Interviewer: This site on the iron transporter FeoA, from Bacillota, puts leucine and methionine beside a strand carrying both glutamate and arginine. How does an antibody Fv cover greasy side chains while accommodating charges of both signs?

The target sequence is: MENTDAVVQNNSHVSDCHRPTQASSCSQQLPLSMVHAGERVRVKCVCGKDETRRFLSNLGFVENAEIAVITEMNGNVIVNIKGTRLAVSKVMARRVMTF

The starting Fv is: VH: QVQLVQSGAEVKKPGASVKVSCKASGYDITKVPNNWMRQAPGQGLEWMGWIHLKEGKTTYADKFQGRVTFTLDTSISTAYMELSRLRSDDTAVYYCARPHLKMPHSPLSKWGQGTLVTVSS VL: DVVMTQSPLSLPVTLGQPASISCRSSQSVPRDNNFILLHWYLQKPGQSPQLLIYLASRRKWGVPDRFSGSGSGTDFTLKISRVEAEDVGVYYCMQSVGPPFTFGQGTKLEIK

Structure prediction before any mutation:
Amino acid sequence: MENTDAVVQNNSHVSDCHRPTQASSCSQQLPLSMVHAGERVRVKCVCGKDETRRFLSNLGFVENAEIAVITEMNGNVIVNIKGTRLAVSKVMARRVMTF
Amino acid sequence: QVQLVQSGAEVKKPGASVKVSCKASGYDITKVPNNWMRQAPGQGLEWMGWIHLKEGKTTYADKFQGRVTFTLDTSISTAYMELSRLRSDDTAVYYCARPHLKMPHSPLSKWGQGTLVTVSS
Amino acid sequence: DVVMTQSPLSLPVTLGQPASISCRSSQSVPRDNNFILLHWYLQKPGQSPQLLIYLASRRKWGVPDRFSGSGSGTDFTLKISRVEAEDVGVYYCMQSVGPPFTFGQGTKLEIK
């Protein structure tokens, strides 16, 4: 696992981010994959198996971390997070929930 | 940095046509739909429709169907709105905008500065 | 078309006091997905509209946390916890369920 420009490729799936209260907003999870280039968001949580969550957390995807979406290339989303530019696969971007 | 810069104000006579340009920078207009709105003086906002480059797909609000045409020139990253058979009640500020999210019915987060079109008899 | 009705249409507020703007739709929002397709814009004097709140309750990046949105179905509310001078302008709700997208009539917020 390398830092900058690493492509995140984990095909495991299934799970929702946990929240203490989810009455009105549970169905409105907004994954990073839905954000256009040129927009900024914050990490809400990361969905997936513990392995996936730990991997993304080590790259800086932790609650309230700022994400700038730079561009999209061949199904990857290029982001700036904690001052580091990273390539995130579409599959992995779908697991990062944003505010 | 995402910007939408529109062409300047225009004065037209009833029956004429107007073509407003919207130059996009900081993103790829081939991947993001372009929306058009207008706002008559002292009035609220009115959505006119959108264009998505892929297949030239357009949706026009029924009110403008038959009078408005949206086009793109990808070589200069520019969207166009042409409104024909102008009437005095077409006097408005015209805005282009792009969606916030990658979804068909997204809110609009980046707007051009607006183009005043005045139609006077 | 979905008709969006705002109240009040004019909202004079003392600096530092809360403000609340209501938006009602003629049809339920959202239609048939997981997102509430109701959004709030502010148009400051002489400027283009700017997105404040999207999907009913999400603040756009850079919008102060004194702004909040809530509601579902046909009834939606924008609240400002403490009005500041920079909040002056016309507030619009917008639904994006159908084409056409439609806006409320606007609520003009002024400092009294």

Designer: The structures and binding changes that address this are all computed predictions, not observations. H: and L: mark the binder's heavy and light chains, each numbered sequentially, and residues without a prefix belong to the target.

Interviewer: L:Phe35, in CDR-L1, lies against Gln28, Gln29, Leu30 and Met34. Is L:Phe35 to Val affinity-enhancing, affinity-reducing or affinity-neutral?

Designer: Affinity-reducing, by prediction. Valine keeps no steady hold on the target, and L:Arg58 loses touch with Leu30. It is probably too short to cover the patch that the ring spans. The starting design remains the running best.

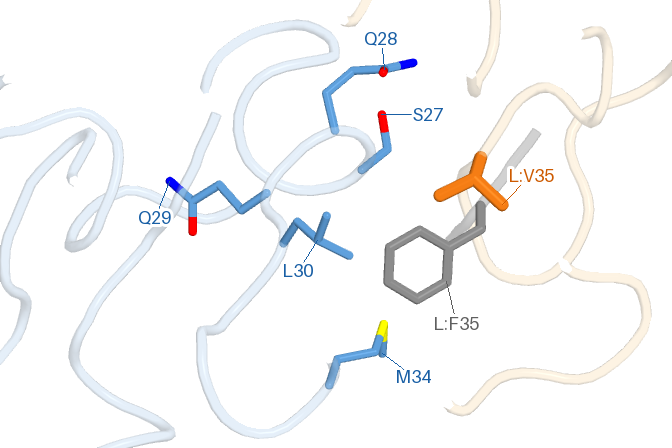
L:Phe35 to Val, with the old side chain gray, the new one orange, and target residues including Leu30 and Met34 blue. Only one of the repeated predictions is pictured each time, with dashes for its possible hydrogen bonds; the text follows the consensus of the predictions, so the two can differ.

Interviewer: H:Ser109, in CDR-H3, hydrogen-bonds to Glu39. Does H:Ser109 to Asp, together with L:Phe35 to Thr at that same patch, leave affinity intact?

Designer: No, predicted affinity drops sharply, and no reliable bound arrangement emerges. Aspartate may repel Glu39 while threonine gives up the ring's packing, but their effects can't be separated.

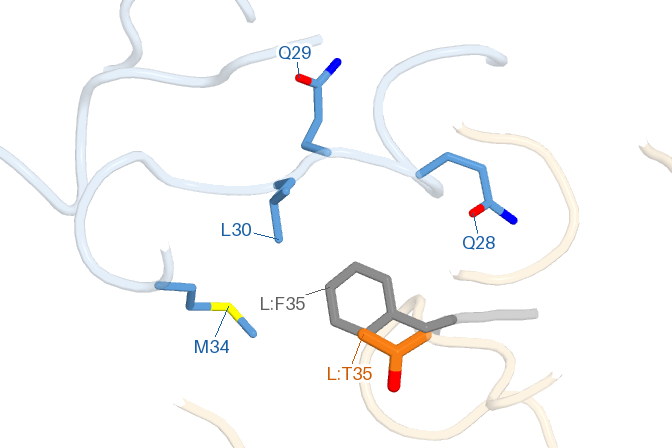
L:Phe35 to Thr, with target Gln28, Gln29, Leu30 and Met34.

Interviewer: L:Asn34 touches Ser27 and bonds to it through its backbone. L:Trp61, in CDR-L2, rests on Arg40, Val41, Arg42 and Glu66. Say whether L:Asn34 to His with L:Trp61 to Gln raises binding.

Designer: It doesn't; it lowers modelled binding. Histidine leans on Gln28, while glutamine hydrogen-bonds to Arg42 and Glu66 but leaves Val41. The new bonds may not repay the loss of a broad ring, though either edit could be responsible.

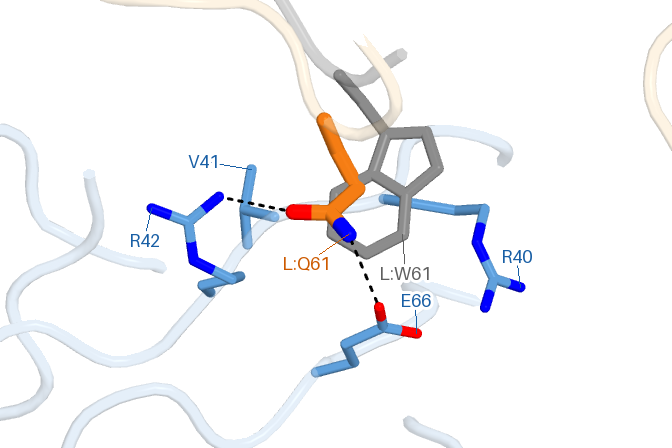
L:Trp61 to Gln, with target Arg40, Val41, Arg42 and Glu66.

Interviewer: How would you categorise L:Trp61 to Arg alone, on that same surface?

Designer: As affinity-reducing in the prediction. Arginine forms a salt bridge with Glu66 but brings positive charge close to Arg40 and Arg42, and L:Arg58 comes off Leu30. Repulsion and the missing ring plausibly outweigh the bridge.

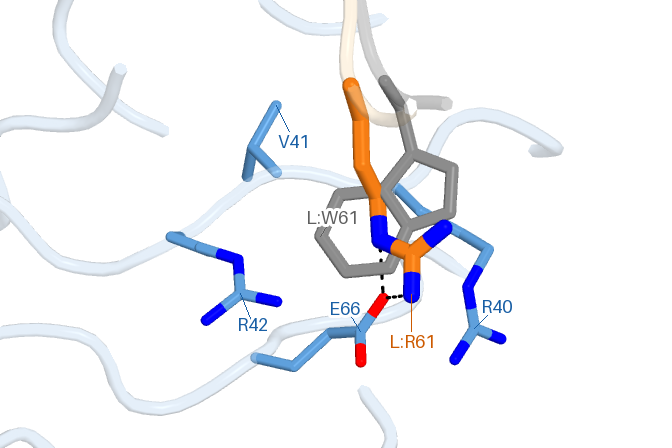
L:Trp61 to Arg, beside target Arg40, Arg42 and Glu66.

Interviewer: H:Pro99 in CDR-H3 sits against His36, and framework L:Tyr54 against Leu30. Does affinity survive H:Pro99 to Thr with L:Tyr54 to Trp?

Designer: It is predicted to drop. Threonine hydrogen-bonds to His36 and tryptophan still meets Leu30, although L:Arg58 no longer does. Losing proline's rigidity or adding tryptophan's bulk could each carry a cost.

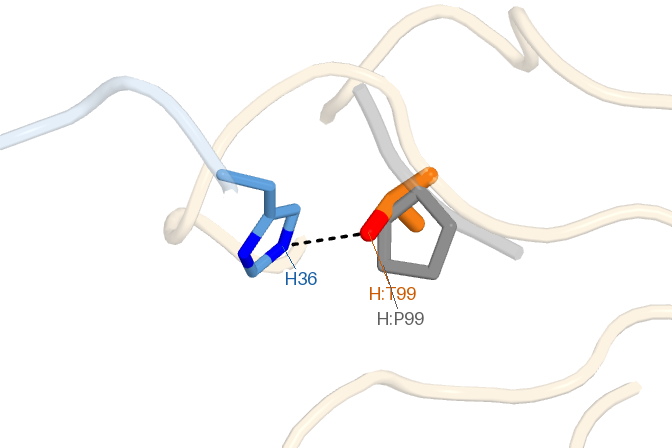
H:Pro99 to Thr, with target His36.

Interviewer: H:Val32, in CDR-H1, also touches His36. Say whether H:Val32 to Tyr raises binding.

Designer: It doesn't; computed binding is about flat. Tyrosine keeps the His36 contact, while H:His100 loses its hydrogen bond to Glu39. The larger side chain seems tolerated without benefit, so valine stays.

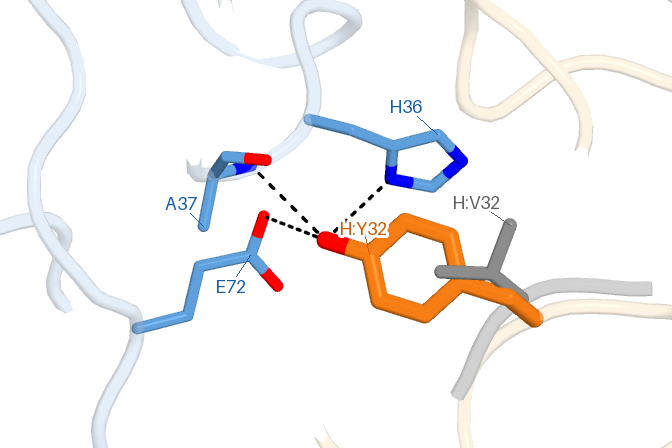
H:Val32 to Tyr, with target His36, Ala37 and Glu72.

Interviewer: Categorise L:Asn34 to Gly, which strips the side chain from the residue touching Ser27.

Designer: Roughly affinity-neutral, as modelled. Glycine only grazes Cys26 and Gln28, which suggests that the Ser27 contact contributes little. The edit isn't kept.

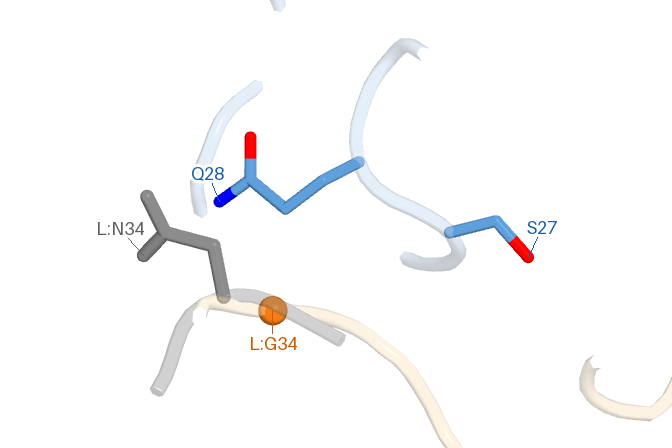
L:Asn34 to Gly, with target Ser27 and Gln28.

Interviewer: H:Leu101, in CDR-H3, presses against Leu30, and its backbone bonds to His36. Does H:Leu101 to Val leave affinity intact?

Designer: No, predicted affinity falls. Valine keeps both interactions, but H:Lys102 loses contact with Val35, and L:Arg58 with Leu30. A smaller side chain may loosen the surrounding fit.

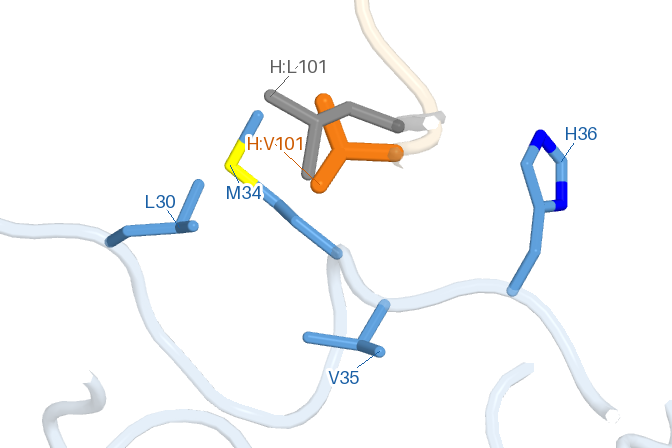
H:Leu101 to Val, with target Leu30, Met34, Val35 and His36.

Interviewer: Does H:Leu101 to Ile, facing the same partners, raise binding?

Designer: It doesn't; predicted binding is about level, and leucine stays. Isoleucine also keeps both interactions, though H:Lys102 leaves Val35 and H:Met103 leaves Met34. Since both variants lose the Val35 contact, that alone can't explain valine's cost. Hydrophobic volume, which isoleucine preserves, is the likelier difference.

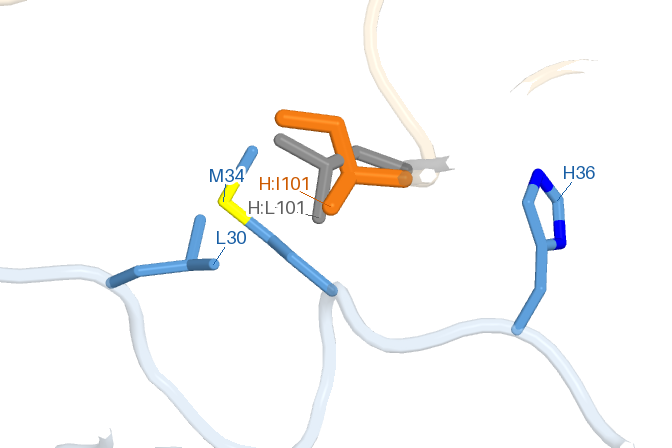
H:Leu101 to Ile, with target Leu30, Met34 and His36.

Interviewer: L:Arg58, in CDR-L2, bonds to the backbones of Gln28 and Thr98, touches Leu30 and lies near Lys44. Categorise L:Arg58 to Asn combined with L:Asn34 to Thr, at the Ser27 contact.

Designer: Affinity-enhancing, by prediction, and this becomes the running best. Yet L:Asn58 merely brushes Phe99, L:Thr34 hardly reaches Ser27 and Gln28, and L:Trp61 loses Val41. Relief of repulsion from Lys44 may outweigh those losses, but this variant alone can't assign the credit.

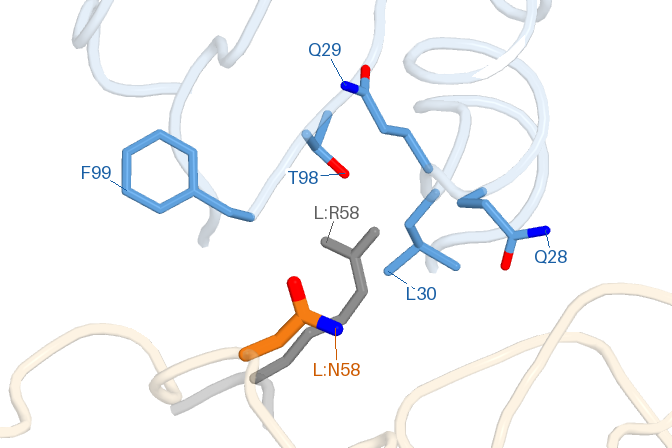
L:Arg58 to Asn, with target Gln28, Leu30, Thr98 and Phe99.

Interviewer: L:Thr34 has only that faint contact with Ser27 and Gln28. Does the reversal, L:Thr34 to Asn, leave affinity intact?

Designer: Predicted affinity actually increases. Asparagine just skims Gln28, so the contacts don't explain why. This new running best differs from the start only by L:Arg58 to Asn, which isolates that edit as favorable.

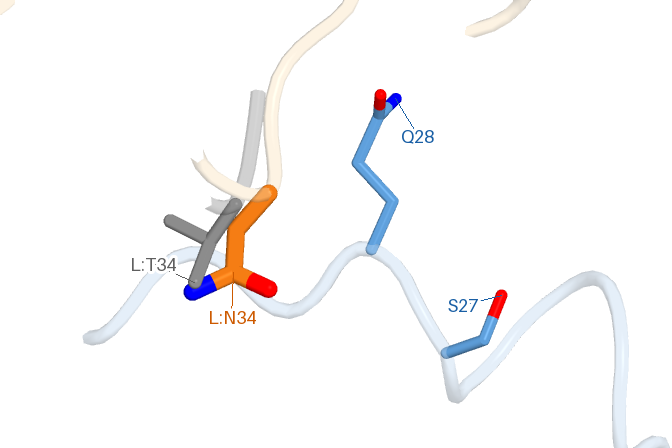
L:Thr34 to Asn, with target Ser27 and Gln28.

Interviewer: L:Trp61 now rests on Arg40, Arg42 and Glu66, and hydrogen-bonds to the last. Say whether L:Trp61 to Glu raises binding.

Designer: It doesn't; it greatly lowers predicted binding, and the binder's placement becomes uncertain. Glutamate might suit the arginines, but it could repel Glu66 and offers little surface. With arginine also unfavorable, this mixed-charge patch appears to prefer a broad neutral ring to either charge.

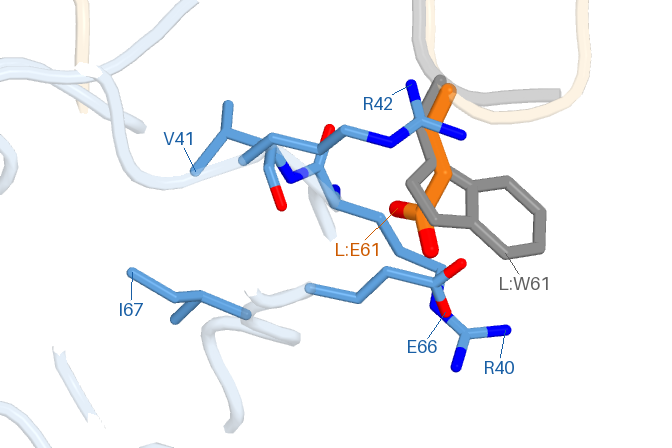
L:Trp61 to Glu, laid onto the earlier design's pose, with target Arg40, Arg42 and Glu66.

Interviewer: H:Ser109 bonds to Glu39, while L:Asn58 lightly contacts Gln28 and Phe99. Categorise H:Ser109 to Tyr with L:Asn58 to Ser.

Designer: Strongly affinity-reducing, as computed, with no trustworthy complex to inspect. Tyrosine may crowd the space beside Glu39, but the light-chain edit could contribute too.

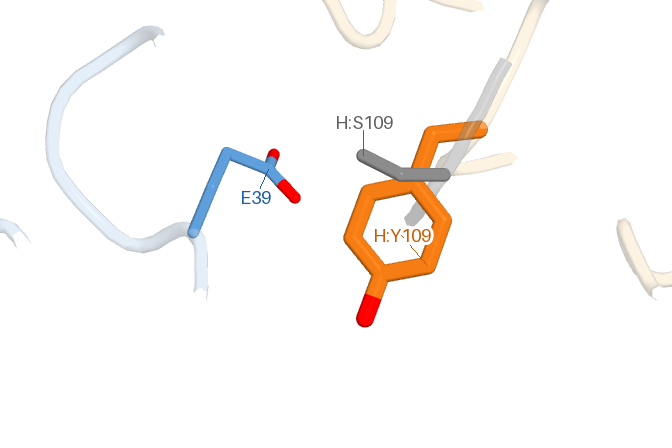
H:Ser109 to Tyr, with target Glu39.

Interviewer: H:Arg98, in CDR-H3, forms a salt bridge with Glu39 and bonds to Ala37's backbone. Does H:Arg98 to Val leave affinity intact?

Designer: No, modelled affinity falls steeply. Valine finds no lasting partner. H:Val32 and H:Pro99 come away from His36, and H:His100 loses its backbone bond there, although L:Trp61 regains Val41. The arginine probably both pairs with the charge and seats the neighboring loops.

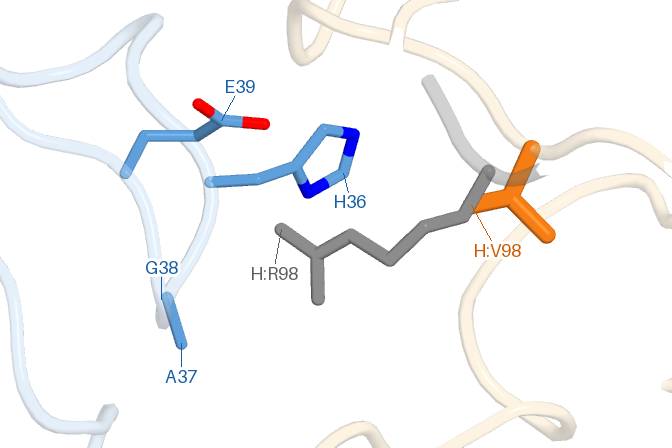
H:Arg98 to Val, with target His36, Ala37, Gly38 and Glu39.

Interviewer: Take H:Ser109 to Trp, at the Glu39 bond, with L:Phe35 to Leu, where the ring now covers Gln28, Leu30 and Met34. Does the pair raise binding?

Designer: It doesn't; predicted binding is far weaker, and the binding geometry is unresolved. Crowding near Glu39 and reduced hydrophobic cover are both plausible. Every variant replacing H:Ser109 fares much worse, but each carries a second edit.

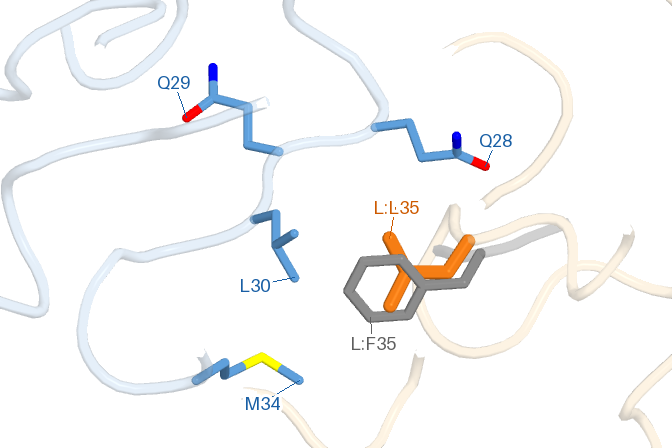
L:Phe35 to Leu, laid onto the earlier design's pose, with target Gln28, Leu30 and Met34.

Interviewer: H:Pro33, in CDR-H1, scarcely reaches His36. Where does H:Pro33 to Ile fall?

Designer: It is predicted to be about affinity-neutral. Isoleucine makes no persistent target contact, so the position looks peripheral. The running best keeps proline.

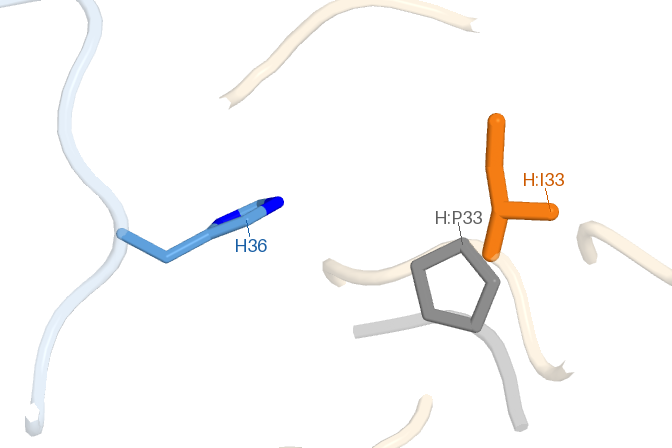
H:Pro33 to Ile, with target His36.

Interviewer: H:His100, in CDR-H3, pairs backbone to backbone with His36, and both touches and hydrogen-bonds to Glu39. Does H:His100 to Met leave affinity intact?

Designer: Computed affinity actually rises, making this the running best. Methionine keeps the backbone pairing and lies against Glu39 without hydrogen-bonding to it, while L:Phe35 loses Gln28. A flexible nonpolar chain may fit better along a glutamate that already has other polar partners, though the contacts don't settle it.

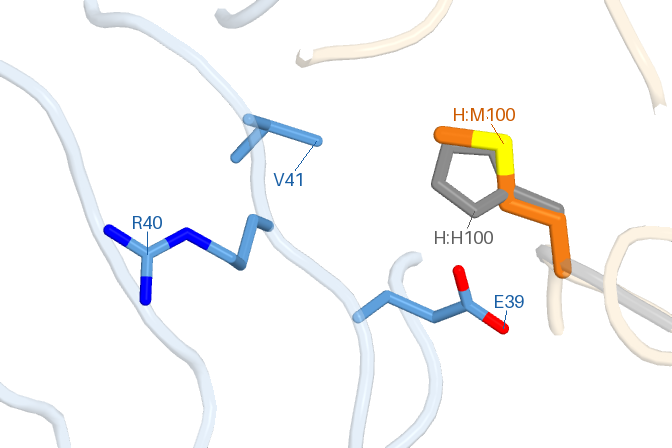
H:His100 to Met, with target Glu39, Arg40 and Val41.

Interviewer: Which design is best overall?

Designer: The one carrying L:Arg58 to Asn and H:His100 to Met. It is predicted to bind far better than the start, with a confidently modelled interface.

Its sequence is: VH: QVQLVQSGAEVKKPGASVKVSCKASGYDITKVPNNWMRQAPGQGLEWMGWIHLKEGKTTYADKFQGRVTFTLDTSISTAYMELSRLRSDDTAVYYCARPMLKMPHSPLSKWGQGTLVTVSS VL: DVVMTQSPLSLPVTLGQPASISCRSSQSVPRDNNFILLHWYLQKPGQSPQLLIYLASNRKWGVPDRFSGSGSGTDFTLKISRVEAEDVGVYYCMQSVGPPFTFGQGTKLEIK

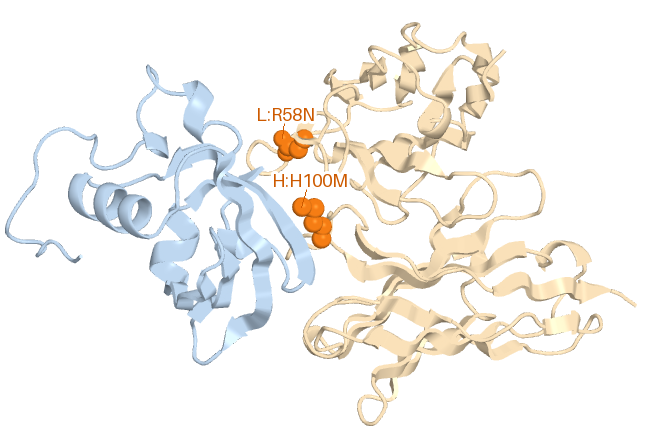
The final complex, with the target pale blue, the binder pale orange, and side chains that differ from the start as orange spheres.

Interviewer: What does this target want from a binder?

Designer: The predictions favor a CDR-H3 whose backbone bonds to Met34 and His36, with H:Lys102 bridging to Glu72. Glu39 is held by H:Arg98, joined by L:Lys60 and the small polar H:Ser109, with H:Met100 alongside. Leu30 favors a leucine-sized hydrophobic side chain at H:101. Broad aromatic rings suit the flanks, with L:Phe35 over Leu30 and Met34, and L:Trp61 over Arg40 and Glu66. At L:58, neutral asparagine is preferred to an arginine near Lys44, despite touching less of the target.

The predictions argue against stripping H:Arg98 of its reach and charge, shrinking L:Phe35 or H:Leu101, or putting either charge at L:61. Less certainly, because those edits never come alone, they also disfavor bulk or negative charge at H:109.